# Predicted effects of mutations in an antibody Fv against an Lrp/AsnC family transcriptional regulator

The target is an Lrp/AsnC family transcriptional regulator from the TACK group, possibly one domain of it.

Target sequence: MDEVDKKLLELLKHDARLSFVELGSRVGLSEAAVRRRVKRLQETGIIKRFTIDIEVGQAASALTLIAVAPSVPTSDVSAKIKDLPAVHRVYEITGQYDIAALITGTNIAEVNASIDMIRRSEGVATTNTIIILREIT

Starting antibody Fv, the first working design: VH: QVQLVQSGAEVKKPGASVKVSCKASGYTFTAYNIHWVRQAPGQGLEWMGWIKPLIGKTNYAQKFQGRVTMTRDTSISTAYMELSRLRSDDTAVYYCARTPYWYLRDSGQSSGYWGQGTLVTVSS VL: DIQMTQSPSSLSASVGDRVTITCRASQSVSKFFNWYQQKPGKAPKLLIYAASNLQSGVPSRFSGSGSGTDFTLTISSLQPEDFATYYCQQHRSRPLTFGQGTKVEIK

In silico complex, binder last:
Amino acid sequence: MDEVDKKLLELLKHDARLSFVELGSRVGLSEAAVRRRVKRLQETGIIKRFTIDIEVGQAASALTLIAVAPSVPTSDVSAKIKDLPAVHRVYEITGQYDIAALITGTNIAEVNASIDMIRRSEGVATTNTIIILREIT
Amino acid sequence: QVQLVQSGAEVKKPGASVKVSCKASGYTFTAYNIHWVRQAPGQGLEWMGWIKPLIGKTNYAQKFQGRVTMTRDTSISTAYMELSRLRSDDTAVYYCARTPYWYLRDSGQSSGYWGQGTLVTVSS
Amino acid sequence: DIQMTQSPSSLSASVGDRVTITCRASQSVSKFFNWYQQKPGKAPKLLIYAASNLQSGVPSRFSGSGSGTDFTLTISSLQPEDFATYYCQQHRSRPLTFGQGTKVEIK
Repeated sequence: MDEVDKKLLELLKHDARLSFVELGSRVGLSEAAVRRRVKRLQETGIIKRFTIDIEVGQAASALTLIAVAPSVPTSDVSAKIKDLPAVHRVYEITGQYDIAALITGTNIAEVNASIDMIRRSEGVATTNTIIILREIT
Repeated sequence: QVQLVQSGAEVKKPGASVKVSCKASGYTFTAYNIHWVRQAPGQGLEWMGWIKPLIGKTNYAQKFQGRVTMTRDTSISTAYMELSRLRSDDTAVYYCARTPYWYLRDSGQSSGYWGQGTLVTVSS
Repeated sequence: DIQMTQSPSSLSASVGDRVTITCRASQSVSKFFNWYQQKPGKAPKLLIYAASNLQSGVPSRFSGSGSGTDFTLTISSLQPEDFATYYCQQHRSRPLTFGQGTKVEIK
């Protein structure tokens, strides 16, 4: 990944709606050259996805901290947790807890159901769930 | 009771795109993840990726990254897989599948349901 | 990627025979492991999940064992409807991967 790729990534992080022509004018490349670079960044996994941020009035989120039972590898539990329908992200962490799971649902009932699923998962010793009231961006 | 019904067979030219649909019924669509798996003629099964219909999050096999887009419409309980820049070696039967909840200690409930498959033929 | 290697690639057996199919993962998949049956022209059918748990509606002559890297599917007394291709599958790590398949044929 060269300096042009880094510049393209920074521009796209700010505004992913920029056209390949406009990106090219900002980095001194043709549209075709930009297109090839962006394709490569996607194919190599440096660009994981293009998404949008939205505010949905009934959306609910929680951060669930999970302590794993001593006899179970943390990575096995995190592999289970990441596949739950409402789990958006999983982090293996240090400290009192071993895993943090970001849970998103359309309402608090769905979030609670997901927390219950986590508690019932093999290898989960304890959980502590923090309901996210607001995300500041 | 649980059904995944896929769109019909398609014939495409190299370079085109195809979008296969998978309509779910008999269960709460957002409660289960949907996987897409393909099988070339006479070949084994190849995982393409999954979507979490509840939150819209996707995960693609690296082989298809940049060519595949998985989406869903929760109002009609339908998942979609779109594969672009088709090549002759993309000729396959494409399946959607609902996988079991293996993560529960007491997970004995059935949940391994597959669509009937959609044949996509790519020829010049 | 985790490679899943099935053995044998094919076998011939008679009704009533005990059939054993093995699957080896290139690295540990713990119990994140399934067995599927596929008949010609049909979608795969889940037989065994979590390495050893029988899916609802699957006959008790099917059983699975193993954990980590070595897994076994056993059919205790082969029936006419069991002639099919069998696939192992891991879901521990992305990409999810299948074995190459084992075709069970009439002797």

No binding measurement enters this report: every structure and every outcome below is computed. H: and L: mark the binder's heavy and light chains, each numbered sequentially; target residues carry no prefix.

## Light-chain CDR3 and heavy-chain CDR2

Round 1 makes the mutation L:R92S in CDR-L3. In the working design, L:R92 hydrogen-bonds to S75, through both its side chain and its backbone, packs against S75 and A79, and forms a salt bridge with D76. Predicted affinity falls sharply, and the working design is unchanged. The model gives no reliable placement for the serine. A likely reason is reach: serine is too short to replace what the arginine does.

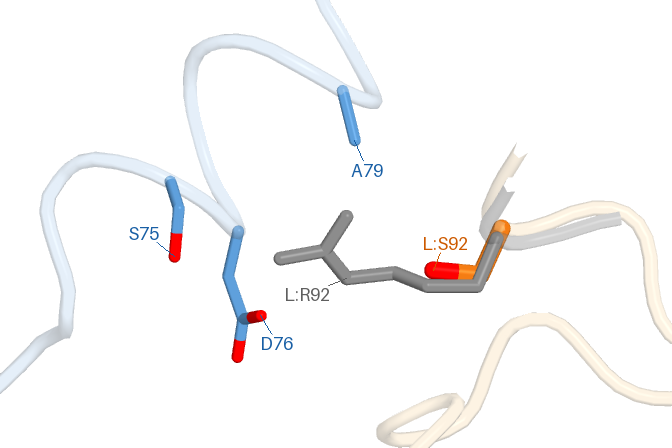
L:R92S, with the old side chain in gray, the new one in orange and target residues S75, D76 and A79 in blue. In every panel, a dashed line is a polar contact in that particular model; the description keeps to bonds found in a majority of the models.

Round 2 turns to CDR-H2 with H:I55Y. The isoleucine packs against A86 and H88. The mutation is computed to be strongly unfavorable, so H:I55 stays. No trustworthy position emerges for the tyrosine, and its contacts cannot be read. The larger, more polar ring probably suits this nonpolar contact poorly.

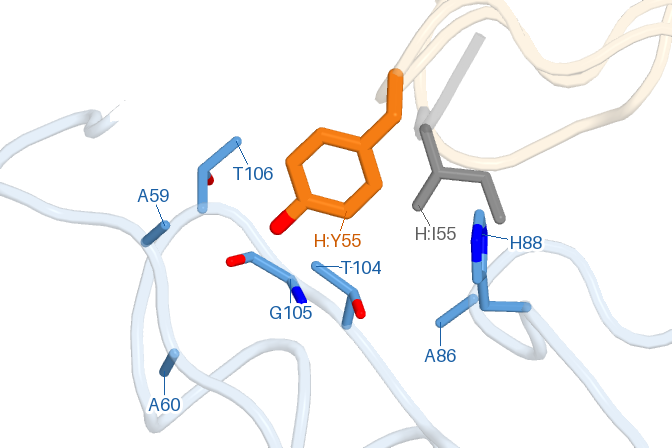
H:I55Y, drawn with target residues A59, A60, A86, H88, T104, G105 and T106.

Round 3 tests L:H91F in CDR-L3, where the histidine makes no lasting contact with the target. It is predicted to be neutral and is not carried forward. The phenylalanine also touches nothing consistently. Elsewhere, H:Y103 gains a hydrogen bond to the backbone of K80, while H:R105 loses one to the backbone of R120 and L:R92 no longer packs against A79. A side chain without target contacts has little direct influence, which may be why the result is level.

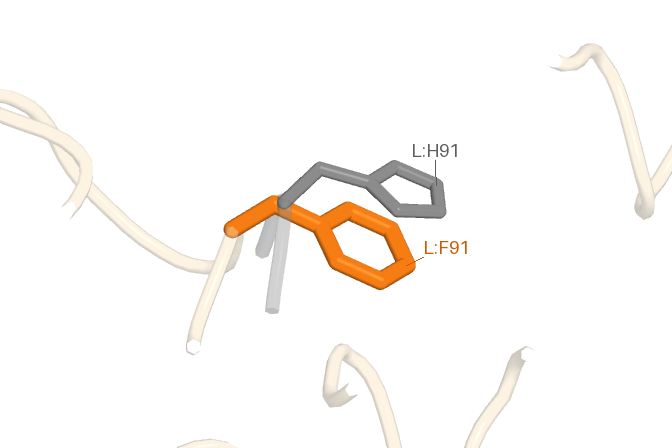
L:H91F, with no target residue close enough to be drawn.

Round 4 makes H:K52S in CDR-H2. The lysine's side chain hydrogen-bonds to the backbone of K82, L84 and V87, and packs against D83 and P85. Despite that long list, the variant comes out level in the prediction, and the working design keeps its lysine. The serine retains only the packing on P85, and the whole pose shifts. H:K57 now bonds to the backbone of V87 instead of H88, and the backbone of L:H91 bonds to K80; H:L54 loses A86, and H:Q65 loses the backbone of K48. The new contacts may offset the lost ones.

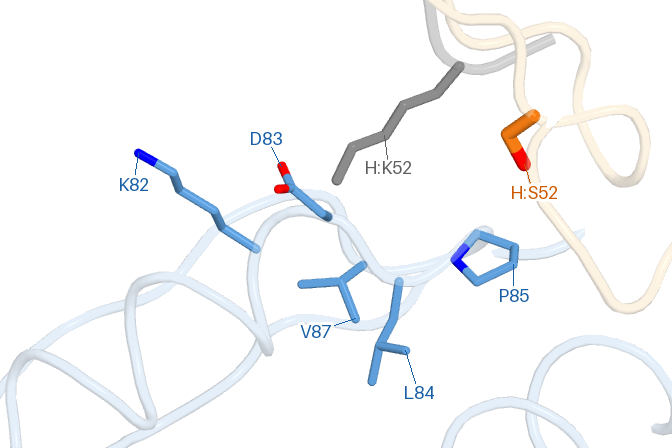
H:K52S, drawn with target residues K82, D83, L84, P85 and V87.

## Heavy-chain CDR3 with light-chain CDR3, then heavy-chain CDR1

Round 5 combines H:Y101F with L:R92Y. H:Y101, in CDR-H3, packs against P85; L:R92 holds the same contacts with S75, D76 and A79 as in round 1. The pair comes out far behind in the prediction and is dropped. Neither new side chain is placed with confidence, so the contacts do not explain the loss, and this round cannot assign it to either mutation.

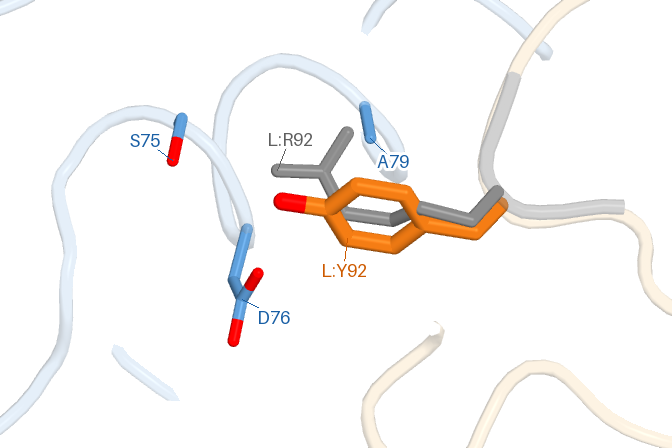
L:R92Y from the paired variant, drawn with target residues S75, D76 and A79.

Round 6 makes H:A31V in CDR-H1, where the alanine only grazes P85. For so small a change, the effect is large: it is predicted to be strongly deleterious, and H:A31 remains. The valine's modelled position is not dependable. Its added bulk may be poorly tolerated here, though the contacts do not show this.

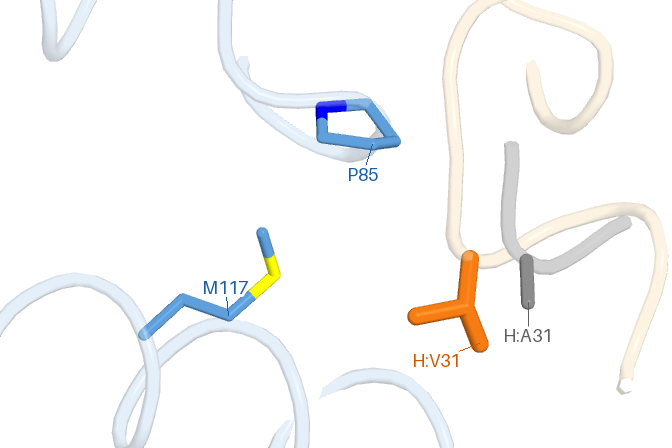
H:A31V, drawn with target residues P85 and M117.

Round 7 returns to that position with H:A31S + H:Y32H. The alanine again grazes P85, and H:Y32 has no steady contact with the target. This pair comes out plainly ahead in the prediction, and both mutations are carried forward. The new serine and histidine each touch P85 only lightly. More changes at a distance: H:Y101 and H:Y103 gain hydrogen bonds to the backbone of D83 and K80, and H:Q62 packs against T44. In exchange, H:K52 loses its packing on D83, and H:R105 loses bonds to the backbone of R120 and S121. The gain may come from this resettling of CDR-H3, but the two mutations cannot be credited separately.

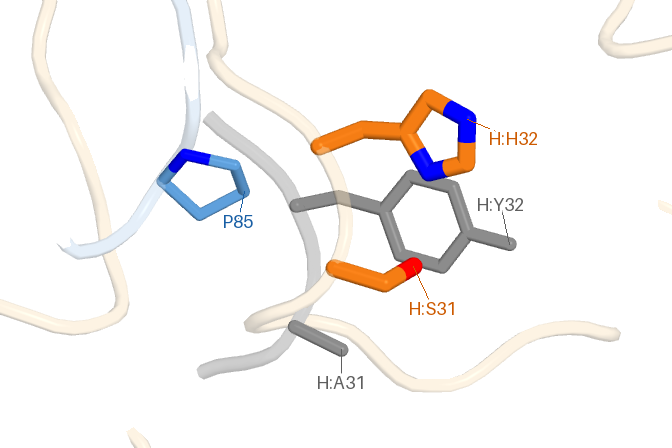
H:A31S + H:Y32H, drawn with target residue P85.

## Heavy-chain CDR2 and light-chain CDR3 in the updated design

Round 8 makes H:K57L in CDR-H2. The lysine's side chain hydrogen-bonds to the backbone of H88 and packs against H88 itself. Predicted affinity rises plainly, and the leucine joins the working design. It keeps the packing on H88 without the hydrogen bond, while H:Q62 trades its contacts with T44 for a bond to the backbone of E43. Leucine probably gains by packing without the cost of burying a charge.

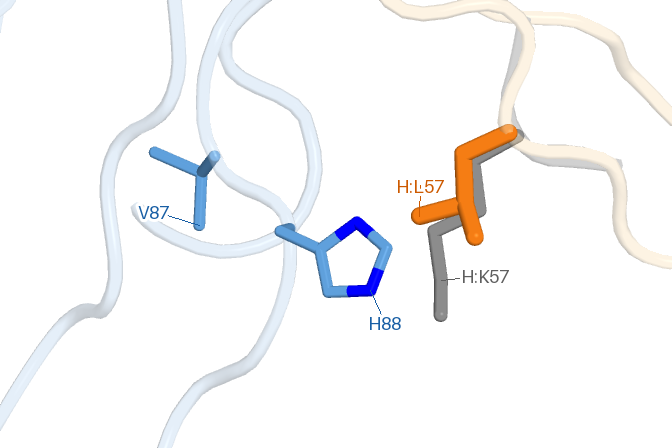
H:K57L, drawn with target residues V87 and H88.

Round 9 pairs H:T30S in CDR-H1 with H:I55F in CDR-H2. The threonine just brushes P85; the isoleucine packs against A86 and H88. The result is a large predicted loss, and neither mutation is kept. Both new side chains lack a dependable placement. Phenylalanine's bulk at position 55 is a plausible cause, but the pairing leaves some doubt.

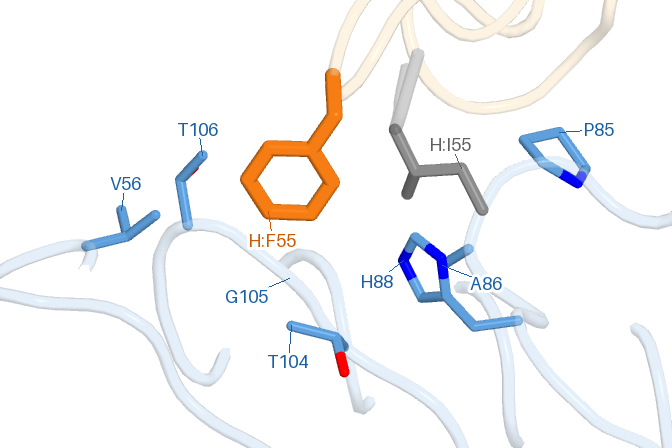
H:I55F from the paired variant, drawn with target residues V56, P85, A86, H88, T104, G105 and T106.

Round 10 makes L:R94N in CDR-L3, where the arginine sits near K82, another positive charge. The mutation is computed to be plainly favorable and is carried forward. The asparagine makes no steady contact of its own. Around it, H:K52 packs on D83 again, H:Q62 packs on T44, and the backbone of H:T58 bonds to R49. Relief of the repulsion between like charges is the likeliest reason.

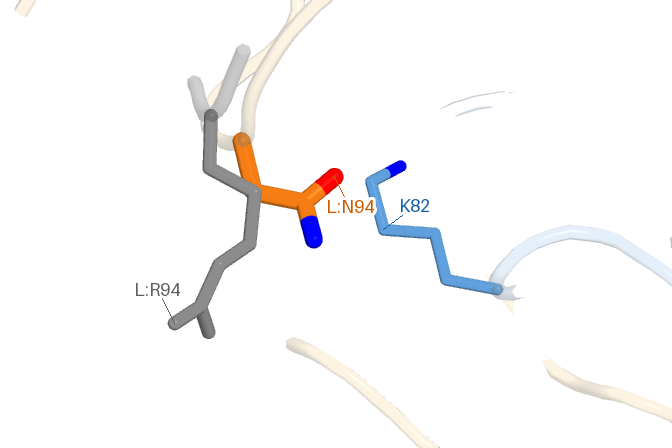
L:R94N, drawn with target residue K82.

Round 11 makes L:R92Y alone, in the updated working design. Here the arginine hydrogen-bonds to S75, packs against D76 and keeps its salt bridge with D76. The swap is predicted to be neutral, so the arginine stays. The tyrosine hydrogen-bonds to both S75 and D76 and packs against S75, D76 and A79; H:Y101 also gains packing on D83. A large side chain with a polar group seems able to make up for the lost salt bridge.

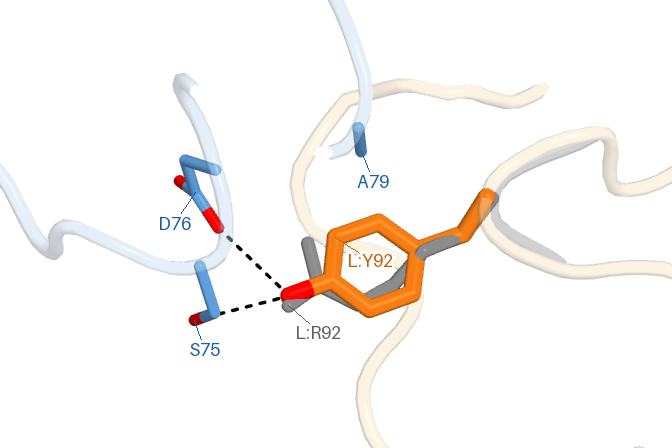
L:R92Y, drawn with target residues S75, D76 and A79.

Round 12 joins H:K52D and H:L54P in CDR-H2. The lysine bonds to the backbone of K82, L84 and V87 and packs on D83 and P85; the leucine packs against P85, A86 and E110. Together they are predicted to be highly deleterious, and the working design stands. Neither replacement is placed reliably. Aspartate brings a negative charge close to D83, and proline may disturb the loop; the round does not separate these possibilities.

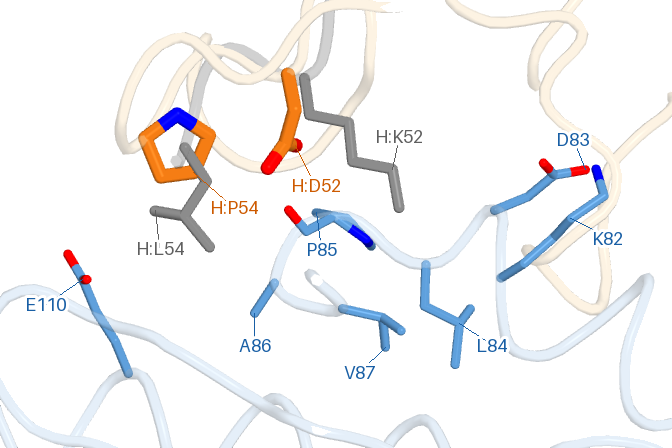
H:K52D + H:L54P, drawn with target residues K82, D83, L84, P85, A86, V87 and E110.

## Heavy-chain CDR3, light-chain CDR1 and light-chain CDR3

Round 13 makes H:G108P in CDR-H3, at a glycine with no steady target contact. The variant matches the working design in the prediction and is set aside. The proline makes no steady contact either; H:Y101 gains packing on D83, while H:Q62 loses T44. The position's distance from the target probably explains the small effect.

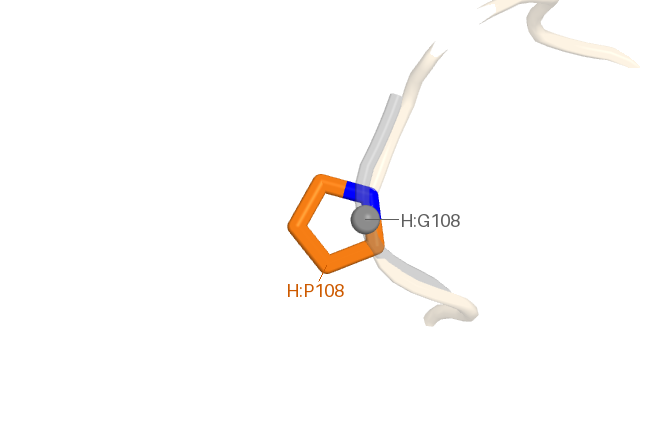
H:G108P, with no target residue close enough to be drawn.

Round 14 makes L:F32R in CDR-L1. The phenylalanine packs against D76, A79 and K80. Predicted affinity falls steeply, and L:F32 is retained. The arginine packs only on K80. In CDR-H3, H:Y101 and H:Y103 lose their hydrogen bonds to the backbone of D83 and K80, and H:W102 loses its packing on K80. Placing a positive charge against K80 is a likely part of the problem.

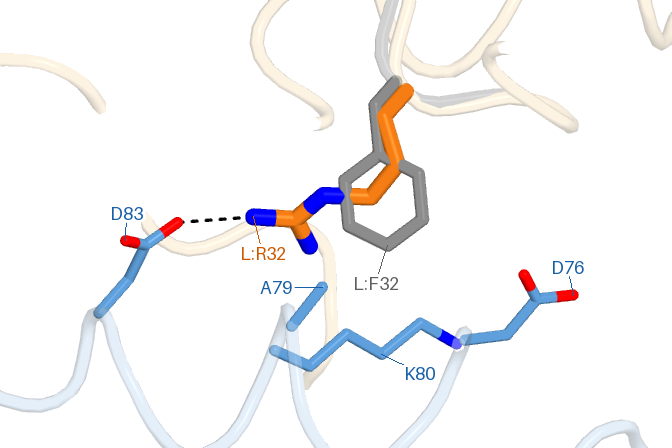
L:F32R, drawn with target residues D76, A79, K80 and D83.

Round 15 makes H:Y103N in CDR-H3. The tyrosine's side chain hydrogen-bonds to the backbone of K80 and packs against K80, L84, S121 and E122; its backbone also pairs with that of E122. The variant comes out plainly behind in the prediction, and the tyrosine stays. The asparagine merely skims M117, and nearby H:Y101 and H:R105 lose bonds to the backbone of D83 and R119. The smaller side chain likely cannot replace the tyrosine's broad packing.

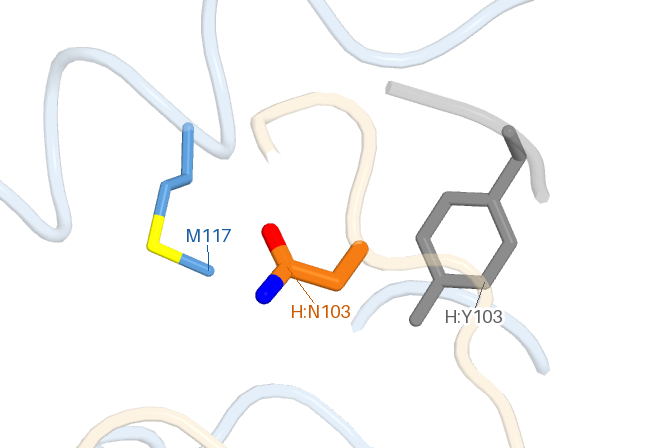
H:Y103N, drawn with target residue M117.

Round 16 makes L:L96V in CDR-L3, where the leucine has no steady contact with the target. It is predicted to be neutral, and the leucine stays. The valine has no steady contact either, which fits a conservative change between two nonpolar side chains away from the target.

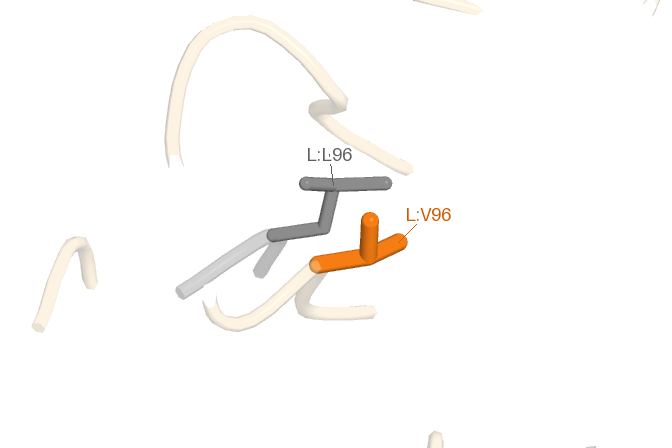
L:L96V, with no target residue close enough to be drawn.

The best design overall carries H:A31S, H:Y32H, H:K57L and L:R94N, and its predicted affinity is far above that of the starting Fv.

Final design: VH: QVQLVQSGAEVKKPGASVKVSCKASGYTFTSHNIHWVRQAPGQGLEWMGWIKPLIGLTNYAQKFQGRVTMTRDTSISTAYMELSRLRSDDTAVYYCARTPYWYLRDSGQSSGYWGQGTLVTVSS VL: DIQMTQSPSSLSASVGDRVTITCRASQSVSKFFNWYQQKPGKAPKLLIYAASNLQSGVPSRFSGSGSGTDFTLTISSLQPEDFATYYCQQHRSNPLTFGQGTKVEIK

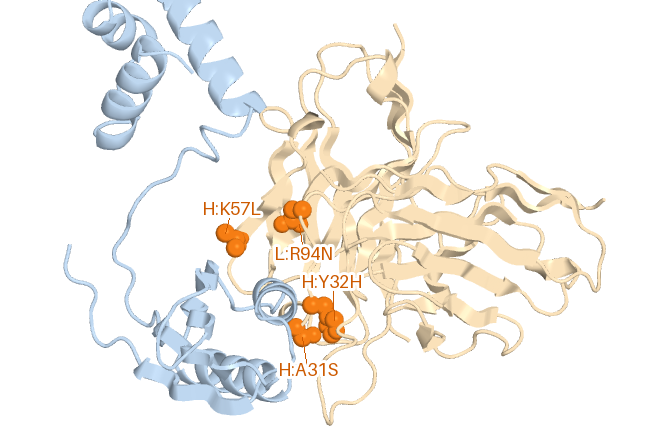
The whole final complex, with the target in pale blue, the binder in pale orange and the side chains that differ from the start as orange spheres.

## What this target wants from a binder

The predictions favor a nonpolar CDR-H2 against A86 and H88. Isoleucine suits H:55; tyrosine fails there, and phenylalanine fails in a pair. Leucine is preferred to lysine at H:57. H:K52 makes many contacts, yet serine replaces it without predicted loss; aspartate was tried only alongside H:L54P, so its own effect is open.

In CDR-H3, H:Y103 calls for a large aromatic side chain that can also hydrogen-bond, as asparagine costs affinity in the model. H:Y101 makes useful-looking contacts, but its one mutation came in a pair.

On the light chain, L:F32 favors an aromatic ring over a positive charge. L:92 needs size and polarity near S75 and D76: arginine and tyrosine are level in the final background, while serine is far worse in the starting one. At L:94, the predictions favor removing the positive charge near K82.

At H:31, valine is best avoided; serine is acceptable alongside H:Y32H. Changes at L:91, L:96 and H:108, which lack steady target contacts, offer little in the variants tried.